Mutations in a minibinder modelled against a bacterial antibiotic biosynthesis monooxygenase

The binder covered a patch of helices and loops on a bacterial antibiotic biosynthesis monooxygenase, where acidic side chains lay among prolines and alanines. All structures and effects on binding described here were computed rather than measured, and are presumably reasonable guesses.

Target sequence: MIARIWRGTVREADKDIYYEYLQKTGLKEYADTPGNRGVHTLRRIADGKCEFLLLTLWDSWEAIKAFAGPDYEKAVYYPEDDKYLVDRGPKVDHYEVLKS

Starting minibinder, 86 residues: GLTAEDIKKDPKAFLLDLLRFYERFLRKREELGDEDEEVRRMRRDALRYAKIAHNYFKNYKGSDGGKRASYRRKARFFEELIAELQ

Predicted structure:
Amino acid sequence: MIARIWRGTVREADKDIYYEYLQKTGLKEYADTPGNRGVHTLRRIADGKCEFLLLTLWDSWEAIKAFAGPDYEKAVYYPEDDKYLVDRGPKVDHYEVLKS
Amino acid sequence: GLTAEDIKKDPKAFLLDLLRFYERFLRKREELGDEDEEVRRMRRDALRYAKIAHNYFKNYKGSDGGKRASYRRKARFFEELIAELQ
Repeated sequence: MIARIWRGTVREADKDIYYEYLQKTGLKEYADTPGNRGVHTLRRIADGKCEFLLLTLWDSWEAIKAFAGPDYEKAVYYPEDDKYLVDRGPKVDHYEVLKS
Repeated sequence: GLTAEDIKKDPKAFLLDLLRFYERFLRKREELGDEDEEVRRMRRDALRYAKIAHNYFKNYKGSDGGKRASYRRKARFFEELIAELQ
């Protein structure tokens, strides 16, 4: 099992509207992608900003690539992400899950 | 086997079955090598399934921008899979 971690930061004032946007976009697509085992959506508020962390769990690299495309180390973004995200970049990290 | 009608009926189920088949093919290829007769048959089947999936995902005709973007990523995945399997 593989963990794929995405991080994105918005202004604190946008924390709730961006979470609603995630529910219509990334969180919905995870549920629709075969081989996804779930997602934990985390946020932290500091210095007038809200950092989101999406911890997604996957059965295989092939499932991740079917979601993200062949450039799977790049983040997947949705059309209105540019309105909210203040820190940009293809920042995803992958980890092997050892505990079974 | 997996068919063009299968992906039209249930694209999520088709994807799951194709990915599981492809992962089984990768294990057999590692175990038996590229020249094994079973591995060669599985390679031909995987290529056929990948072409069906590629055609389906590249031809999205709906109006949902999020779904179109998702289908384009899947089409790119299958395009590279086809290149690897040829």

Binder helix 2 lay against Asp32, Pro34, Ser60 and Glu62 of the target, while helix 4 met the target's Glu29, Val76 and the stretch from Lys65 to Pro70. Each mutant was made from and compared with the template, meaning the best design up to that point. All mutations were in the binder.

The L16R mutation replaced a helix 2 leucine that rested on target Pro34. The modelled interface improved greatly, and this mutant became the template. Arg16 rested on the same proline, so its contacts did not explain the gain.

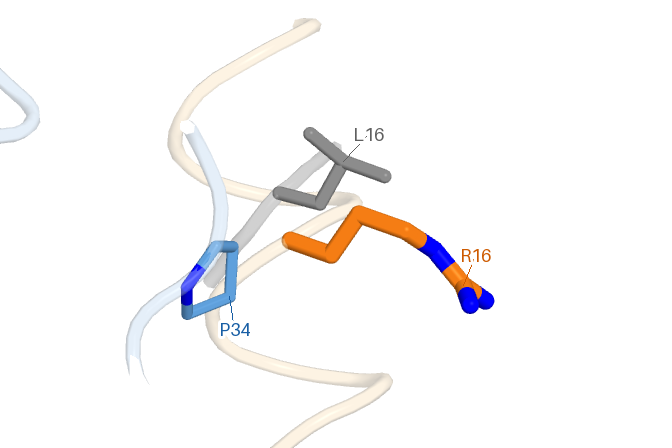
L16R beside target Pro34, with the old side chain in gray, the new one in orange and the target in blue. These views use one predicted model apiece and draw its polar contacts as dashes; the description keeps to bonds found in a majority of the models.

In helix 4, R73F changed an arginine that formed a salt bridge with target Glu29, hydrogen-bonded to the target's Phe67 backbone and lay against its Ala68 and Val76. The modelled interface deteriorated sharply. The binder could not be placed reliably, probably because a phenyl ring supplies neither the charge nor the hydrogen-bond donors of arginine.

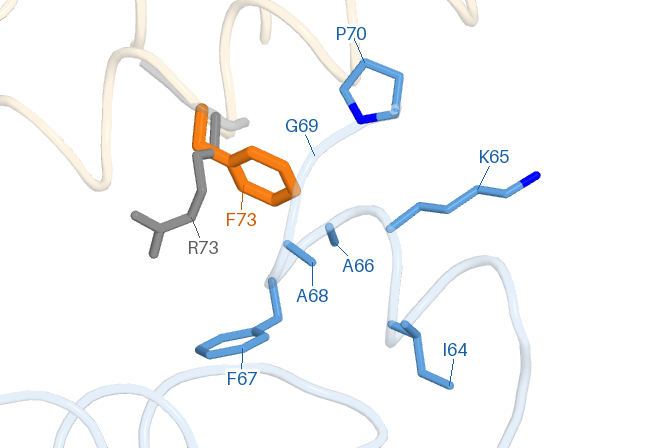
R73F laid onto the template's pose, with target residues Ile64 to Pro70.

R16T and R73V together replaced the arginines facing target Pro34 and Glu29, respectively. A large deterioration of the modelled interface followed, and no dependable binding mode emerged. Valine is too short and nonpolar to reproduce the bonds of Arg73, although its effect could not be separated from that of Thr16.

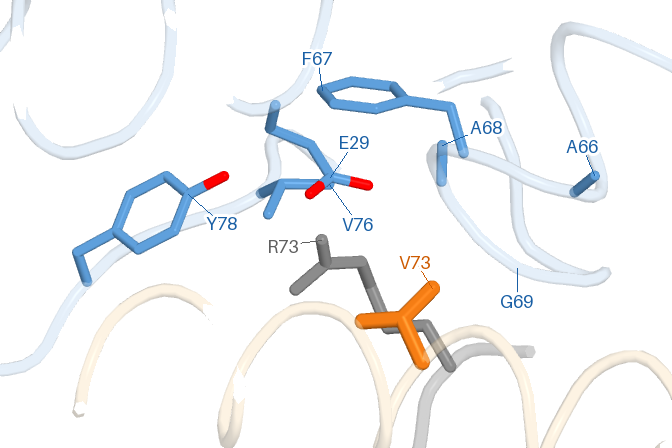
R73V with nearby target residues, including Glu29, Phe67 and Val76.

F77I altered the helix 4 phenylalanine that lay across target Lys65 and Ala66. The modelled interface deteriorated markedly. The binder shifted, bringing Ile77 to target Gly69 and Ala69 to target Pro79, while its Tyr22, Arg73 and Lys74 lost contacts with target Glu62, Ala68 and Ala66, respectively. The broad ring probably seated the helix in a way that a shorter, branched side chain could not.

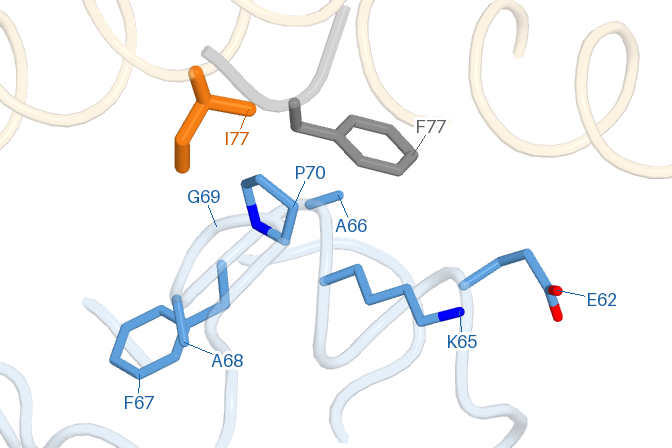
F77I with target Glu62 and Lys65 to Pro70.

The next mutant combined L15P, at a leucine touching target Pro34, with S70P, at a serine hydrogen-bonded to target Glu29. Its modelled interface deteriorated severely, leaving the binder's position uncertain. Proline lacks the backbone amide hydrogen that a helix relies on, so either mutation may have distorted its helix.

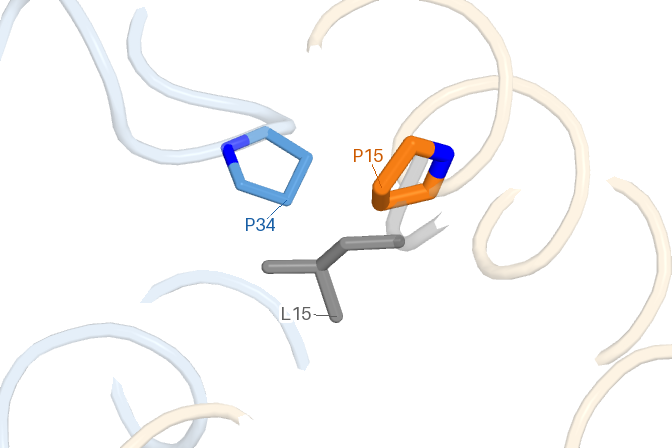
L15P next to target Pro34.

L15W and R16V changed neighboring residues that both leaned on target Pro34. The modelled interface deteriorated greatly. The binder adopted a different pose, in which Trp15 hydrogen-bonded to the backbone of target Ala66 and Val16 only grazed that residue. The bulk of tryptophan, the loss of arginine or both may have disfavored the original arrangement.

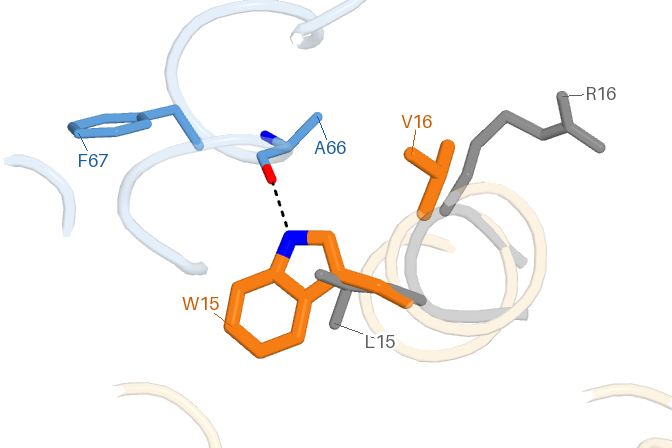
L15W and R16V near target Ala66 and Phe67, with the template laid onto the new pose.

L15P was then paired with F77D, affecting the leucine on target Pro34 and the ring on target Lys65 and Ala66. This caused a steep deterioration of the modelled interface, and no reliable complex was predicted. A proline within a helix and a carboxylate in place of a hydrophobic ring were both plausible causes.

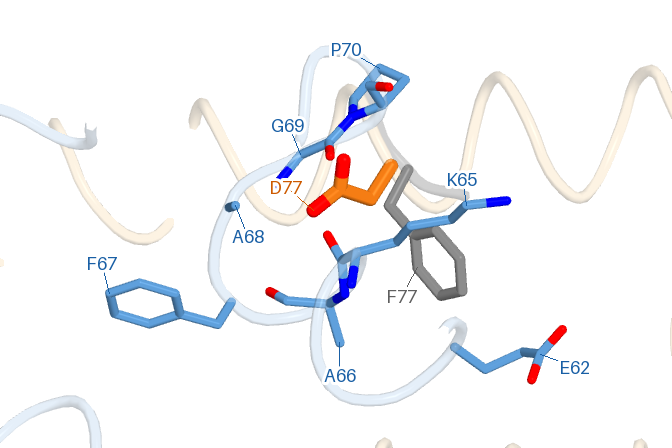
F77D superimposed on the template's pose, with target Glu62 and Lys65 to Pro70.

R76A shortened an arginine lying against target Pro70, and the accompanying F77M replaced the ring over target Lys65 and Ala66. The modelled interface deteriorated substantially. Ala76 still touched the proline, whereas Met77 met target Glu62 and Lys65 but not Ala66. Binder Leu19 gained contact with target Glu62, and binder Lys12 lost a hydrogen bond to the target's Ala31 backbone. Given the F77I result, loss of the ring was a likely contributor, though it was not isolated here.

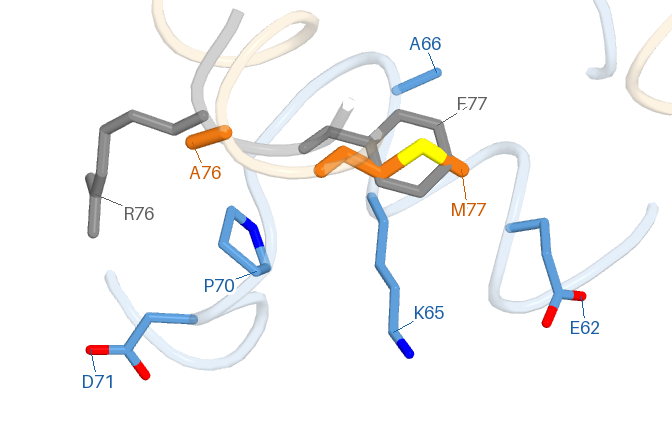
F77M and R76A with target Glu62, Lys65, Ala66, Pro70 and Asp71.

R16H, at the contact with target Pro34, was combined with K74R, at a lysine that formed a salt bridge with target Glu29 and hydrogen-bonded to the target's Ala66 backbone. The modelled interface was essentially unchanged in quality, and the template was kept. His16 stayed on the proline, and Arg74 bonded instead to the backbone of target Asp32. New packing of binder Leu19 on target Glu62 and binder Ser70 on target Glu29 may have offset the lost salt bridge.

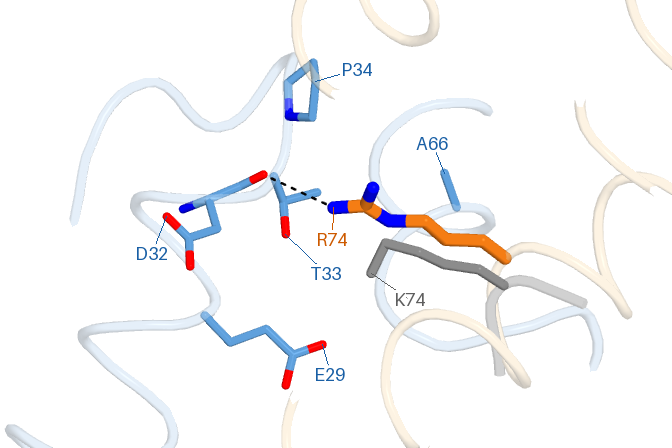
K74R with target Glu29, Asp32, Thr33, Pro34 and Ala66.

L15M and R73W replaced the leucine beside target Pro34 and the arginine bonded to target Glu29 and Phe67. Here the modelled interface deteriorated heavily, with no trustworthy placement of the binder. As with R73F, an uncharged ring probably failed to stand in for arginine, although Met15 may also have contributed.

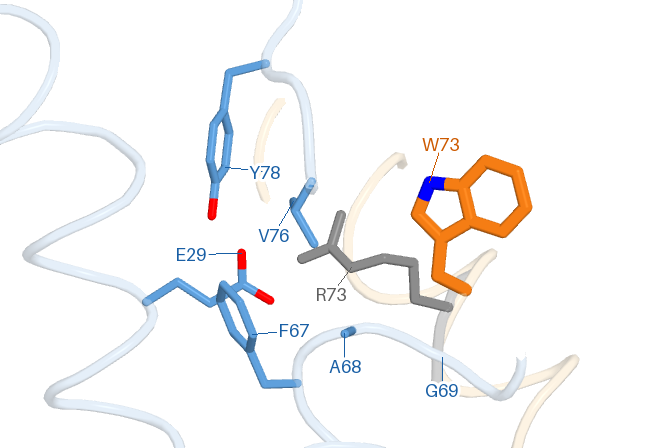
R73W laid onto the template's pose, near target Glu29, Phe67, Val76 and Tyr78.

K12I changed a lysine that touched target Asp32 and hydrogen-bonded to the target's Ala31 backbone, while F77D changed the ring on target Lys65 and Ala66. The modelled interface deteriorated by a wide margin. The binding mode was unresolved, possibly because removing a positive charge and adding a negative one suited this acidic surface poorly, on top of the lost ring.

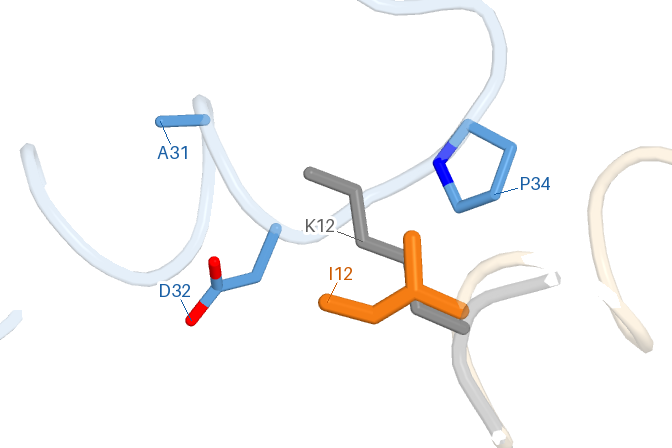
K12I superimposed on the template's pose, with target Ala31, Asp32 and Pro34.

Another mutant carried K12E, at the lysine beside target Ala31 and Asp32, and R73L, at the arginine paired with target Glu29. The deterioration of the modelled interface was large, and the binder had no well-defined position. Glu12 may have been repelled by target Asp32, and leucine could not form a salt bridge.

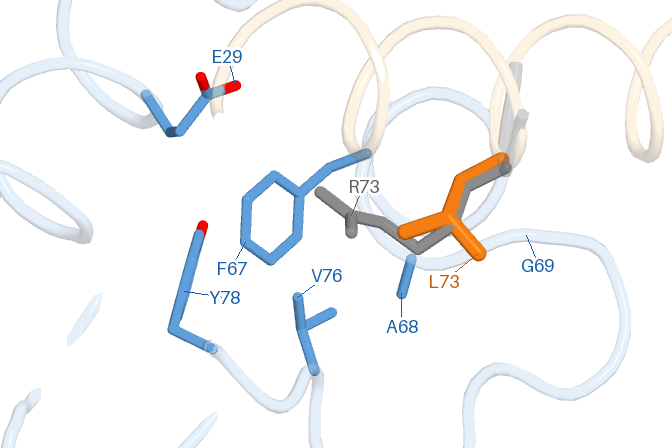
R73L with target residues including Glu29, Phe67, Ala68 and Val76.

G65E and E80S lay far apart on helix 4, where the glycine only brushed target Pro79 and the glutamate rested on target Pro70. The modelled interface improved, and both mutations joined L16R in the template. Glu65 and Ser80 made only marginal contact with those prolines. Binder Leu19 and Phe77 gained contact with target Glu62, while Lys12 lost its hydrogen bond to target Ala31. The binder may have settled more closely against the target's Glu62, but neither mutation could be credited alone.

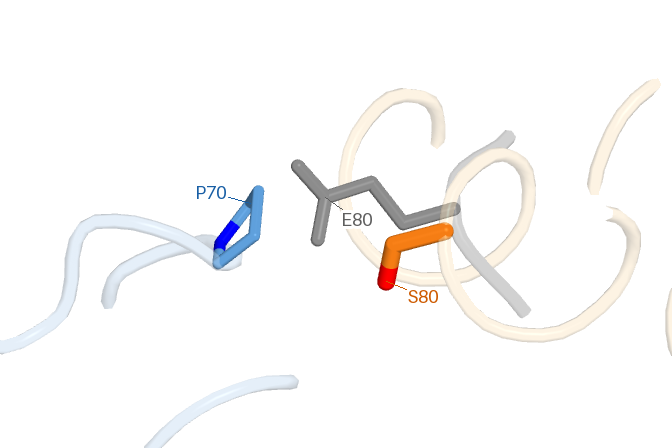
E80S beside target Pro70.

In helix 2, R16E reversed the charge next to target Pro34, and L19Y enlarged a leucine touching target Glu62. The modelled interface deteriorated strongly, and no credible pose was obtained. Repulsion between Glu16 and the acidic surface, or crowding by Tyr19, could have been responsible.

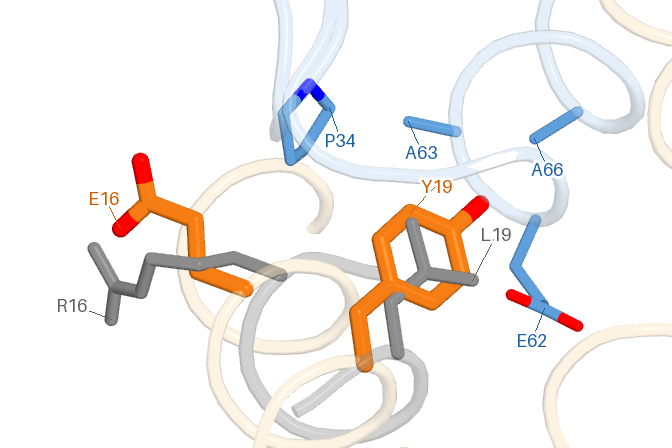
L19Y and R16E with target Pro34, Glu62, Ala63 and Ala66.

L19W and R73Y put aromatic rings in place of the leucine on target Glu62 and the arginine on target Glu29 and Phe67. The result was a major deterioration of the modelled interface, without a reliable docking arrangement. Loss of Arg73 probably sufficed, so this mutant said little about position 19.

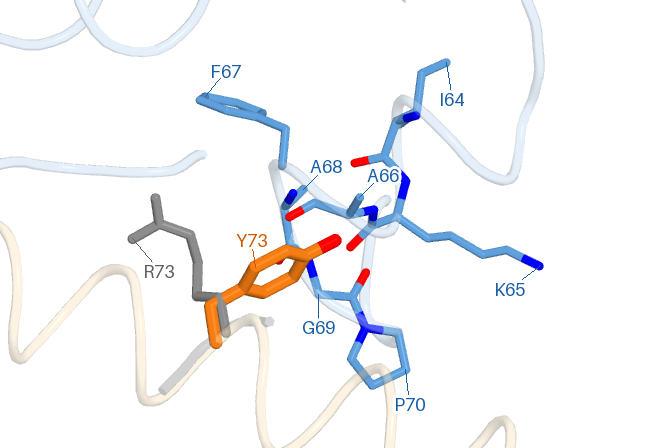
R73Y laid onto the template's pose, with target Ile64 to Pro70.

S70W and K74R changed residues that both bonded to target Glu29, the lysine also reaching the target's Ala66 backbone. The modelled interface deteriorated considerably. Trp70 lay against target Glu29 without the serine's hydrogen bond, while Arg74 kept the lysine's bonds and added packing and a backbone hydrogen bond with target Phe67. Binder Arg76 and Phe77 lost contact with target Pro70 and Glu62, respectively. Because K74R had been tolerated alongside R16H, the bulky tryptophan was the likelier cause.

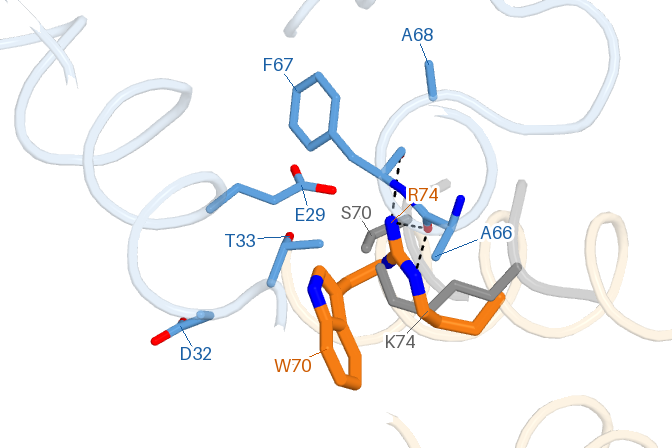
K74R and S70W with target residues including Glu29, Ala66 and Phe67.

E23Q neutralized a glutamate that hydrogen-bonded to target Ser60 but sat close to the like charge of target Glu62, and R76D replaced the arginine on target Pro70. With this pair the modelled interface improved, and both were carried into the template. Gln23 lay against target Ser60 and hydrogen-bonded to target Glu62, Asp76 stayed on the proline, and binder Leu19 gained contacts with target Pro34 and Ala63. Turning a repulsion into a hydrogen bond was a plausible explanation, although the mutations were not tested separately.

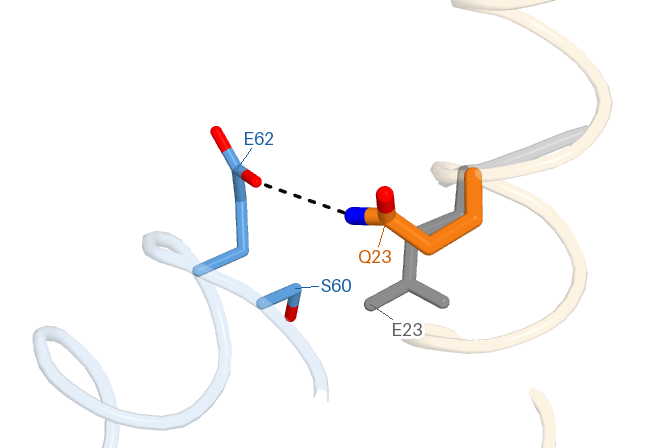
E23Q with target Ser60 and Glu62.

K12Y and R73Y substituted tyrosine for the lysine now resting on target Asp32 and Pro34 and for the arginine bridging to target Glu29. The modelled interface deteriorated drastically. As in every mutant lacking Arg73, the binder could not be positioned with confidence, which again suggested a need for that residue's charge and hydrogen bonding.

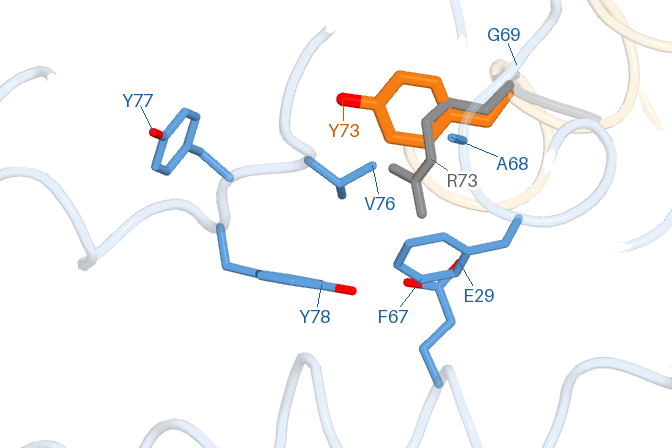
R73Y superimposed on the template's pose, near target Glu29, Phe67 to Gly69 and Val76 to Tyr78.

L15R and R16F replaced the leucine touching target Pro34 and Ala66 and the arginine on target Pro34. The modelled interface deteriorated greatly. Arg15 kept the proline contact and hydrogen-bonded to the target backbone at Asp32 and Ala66, and Phe16 covered target Asp32 to Pro34. Binder Lys12 gained a salt bridge with target Asp32 but left the proline, and Leu19 parted from target Glu62 and Ala63. The new bonds may have come at the cost of the close fit of helix 2.

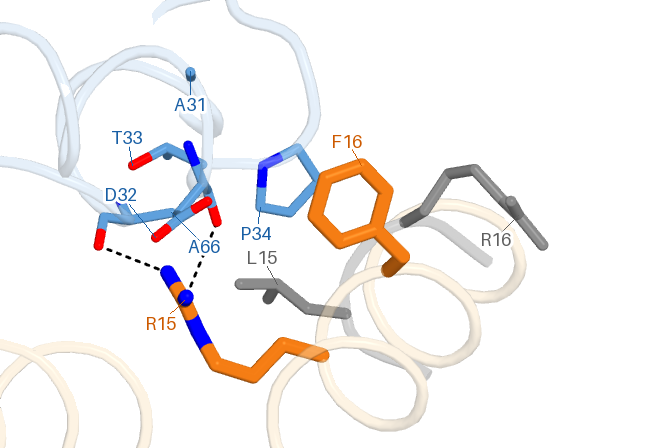
L15R and R16F with target Ala31 to Pro34 and Ala66.

The best design overall carried L16R, E23Q, G65E, R76D and E80S. Its modelled interface was confidently predicted and greatly improved over that of the starting design.

Final sequence: GLTAEDIKKDPKAFLRDLLRFYQRFLRKREELGDEDEEVRRMRRDALRYAKIAHNYFKNYKGSDEGKRASYRRKADFFESLIAELQ

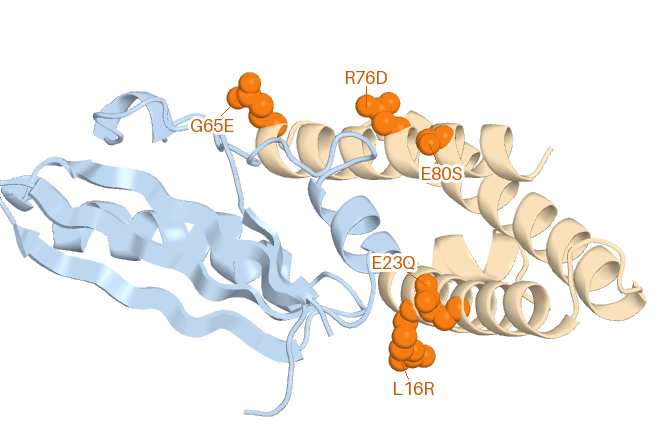
The whole final complex, with the target in pale blue, the binder in pale orange and the side chains that differ from the start as orange spheres.

On binder helix 4, the predictions favored an arginine at position 73, joining target Glu29 to the target's Phe67 backbone, and a phenylalanine at 77, covering target Glu62, Lys65 and Ala66. Single mutations supported both choices. A small polar residue at 70 and a basic one at 74 completed the bonding around target Glu29. On helix 2, arginine at 16 was strongly favored over leucine beside target Pro34, and histidine was tolerated there in combination with K74R. The best design also kept Lys12, Leu15, Leu19 and Tyr22 packed along the surface from target Asp32 and Pro34 to Glu62.

Paired mutations gave less direct support for a neutral hydrogen-bond donor at binder position 23, facing target Glu62, together with Asp76, and for Glu65 together with Ser80. Added acidic residues were thus acceptable at 65 and 76, whereas mutants carrying them at 12, 16 or 77 fared poorly. The predictions argued most clearly against replacing Arg73 or Phe77, and, from double mutants only, against prolines in the contacting helices and large aromatic side chains at 15, 16, 19 or 70.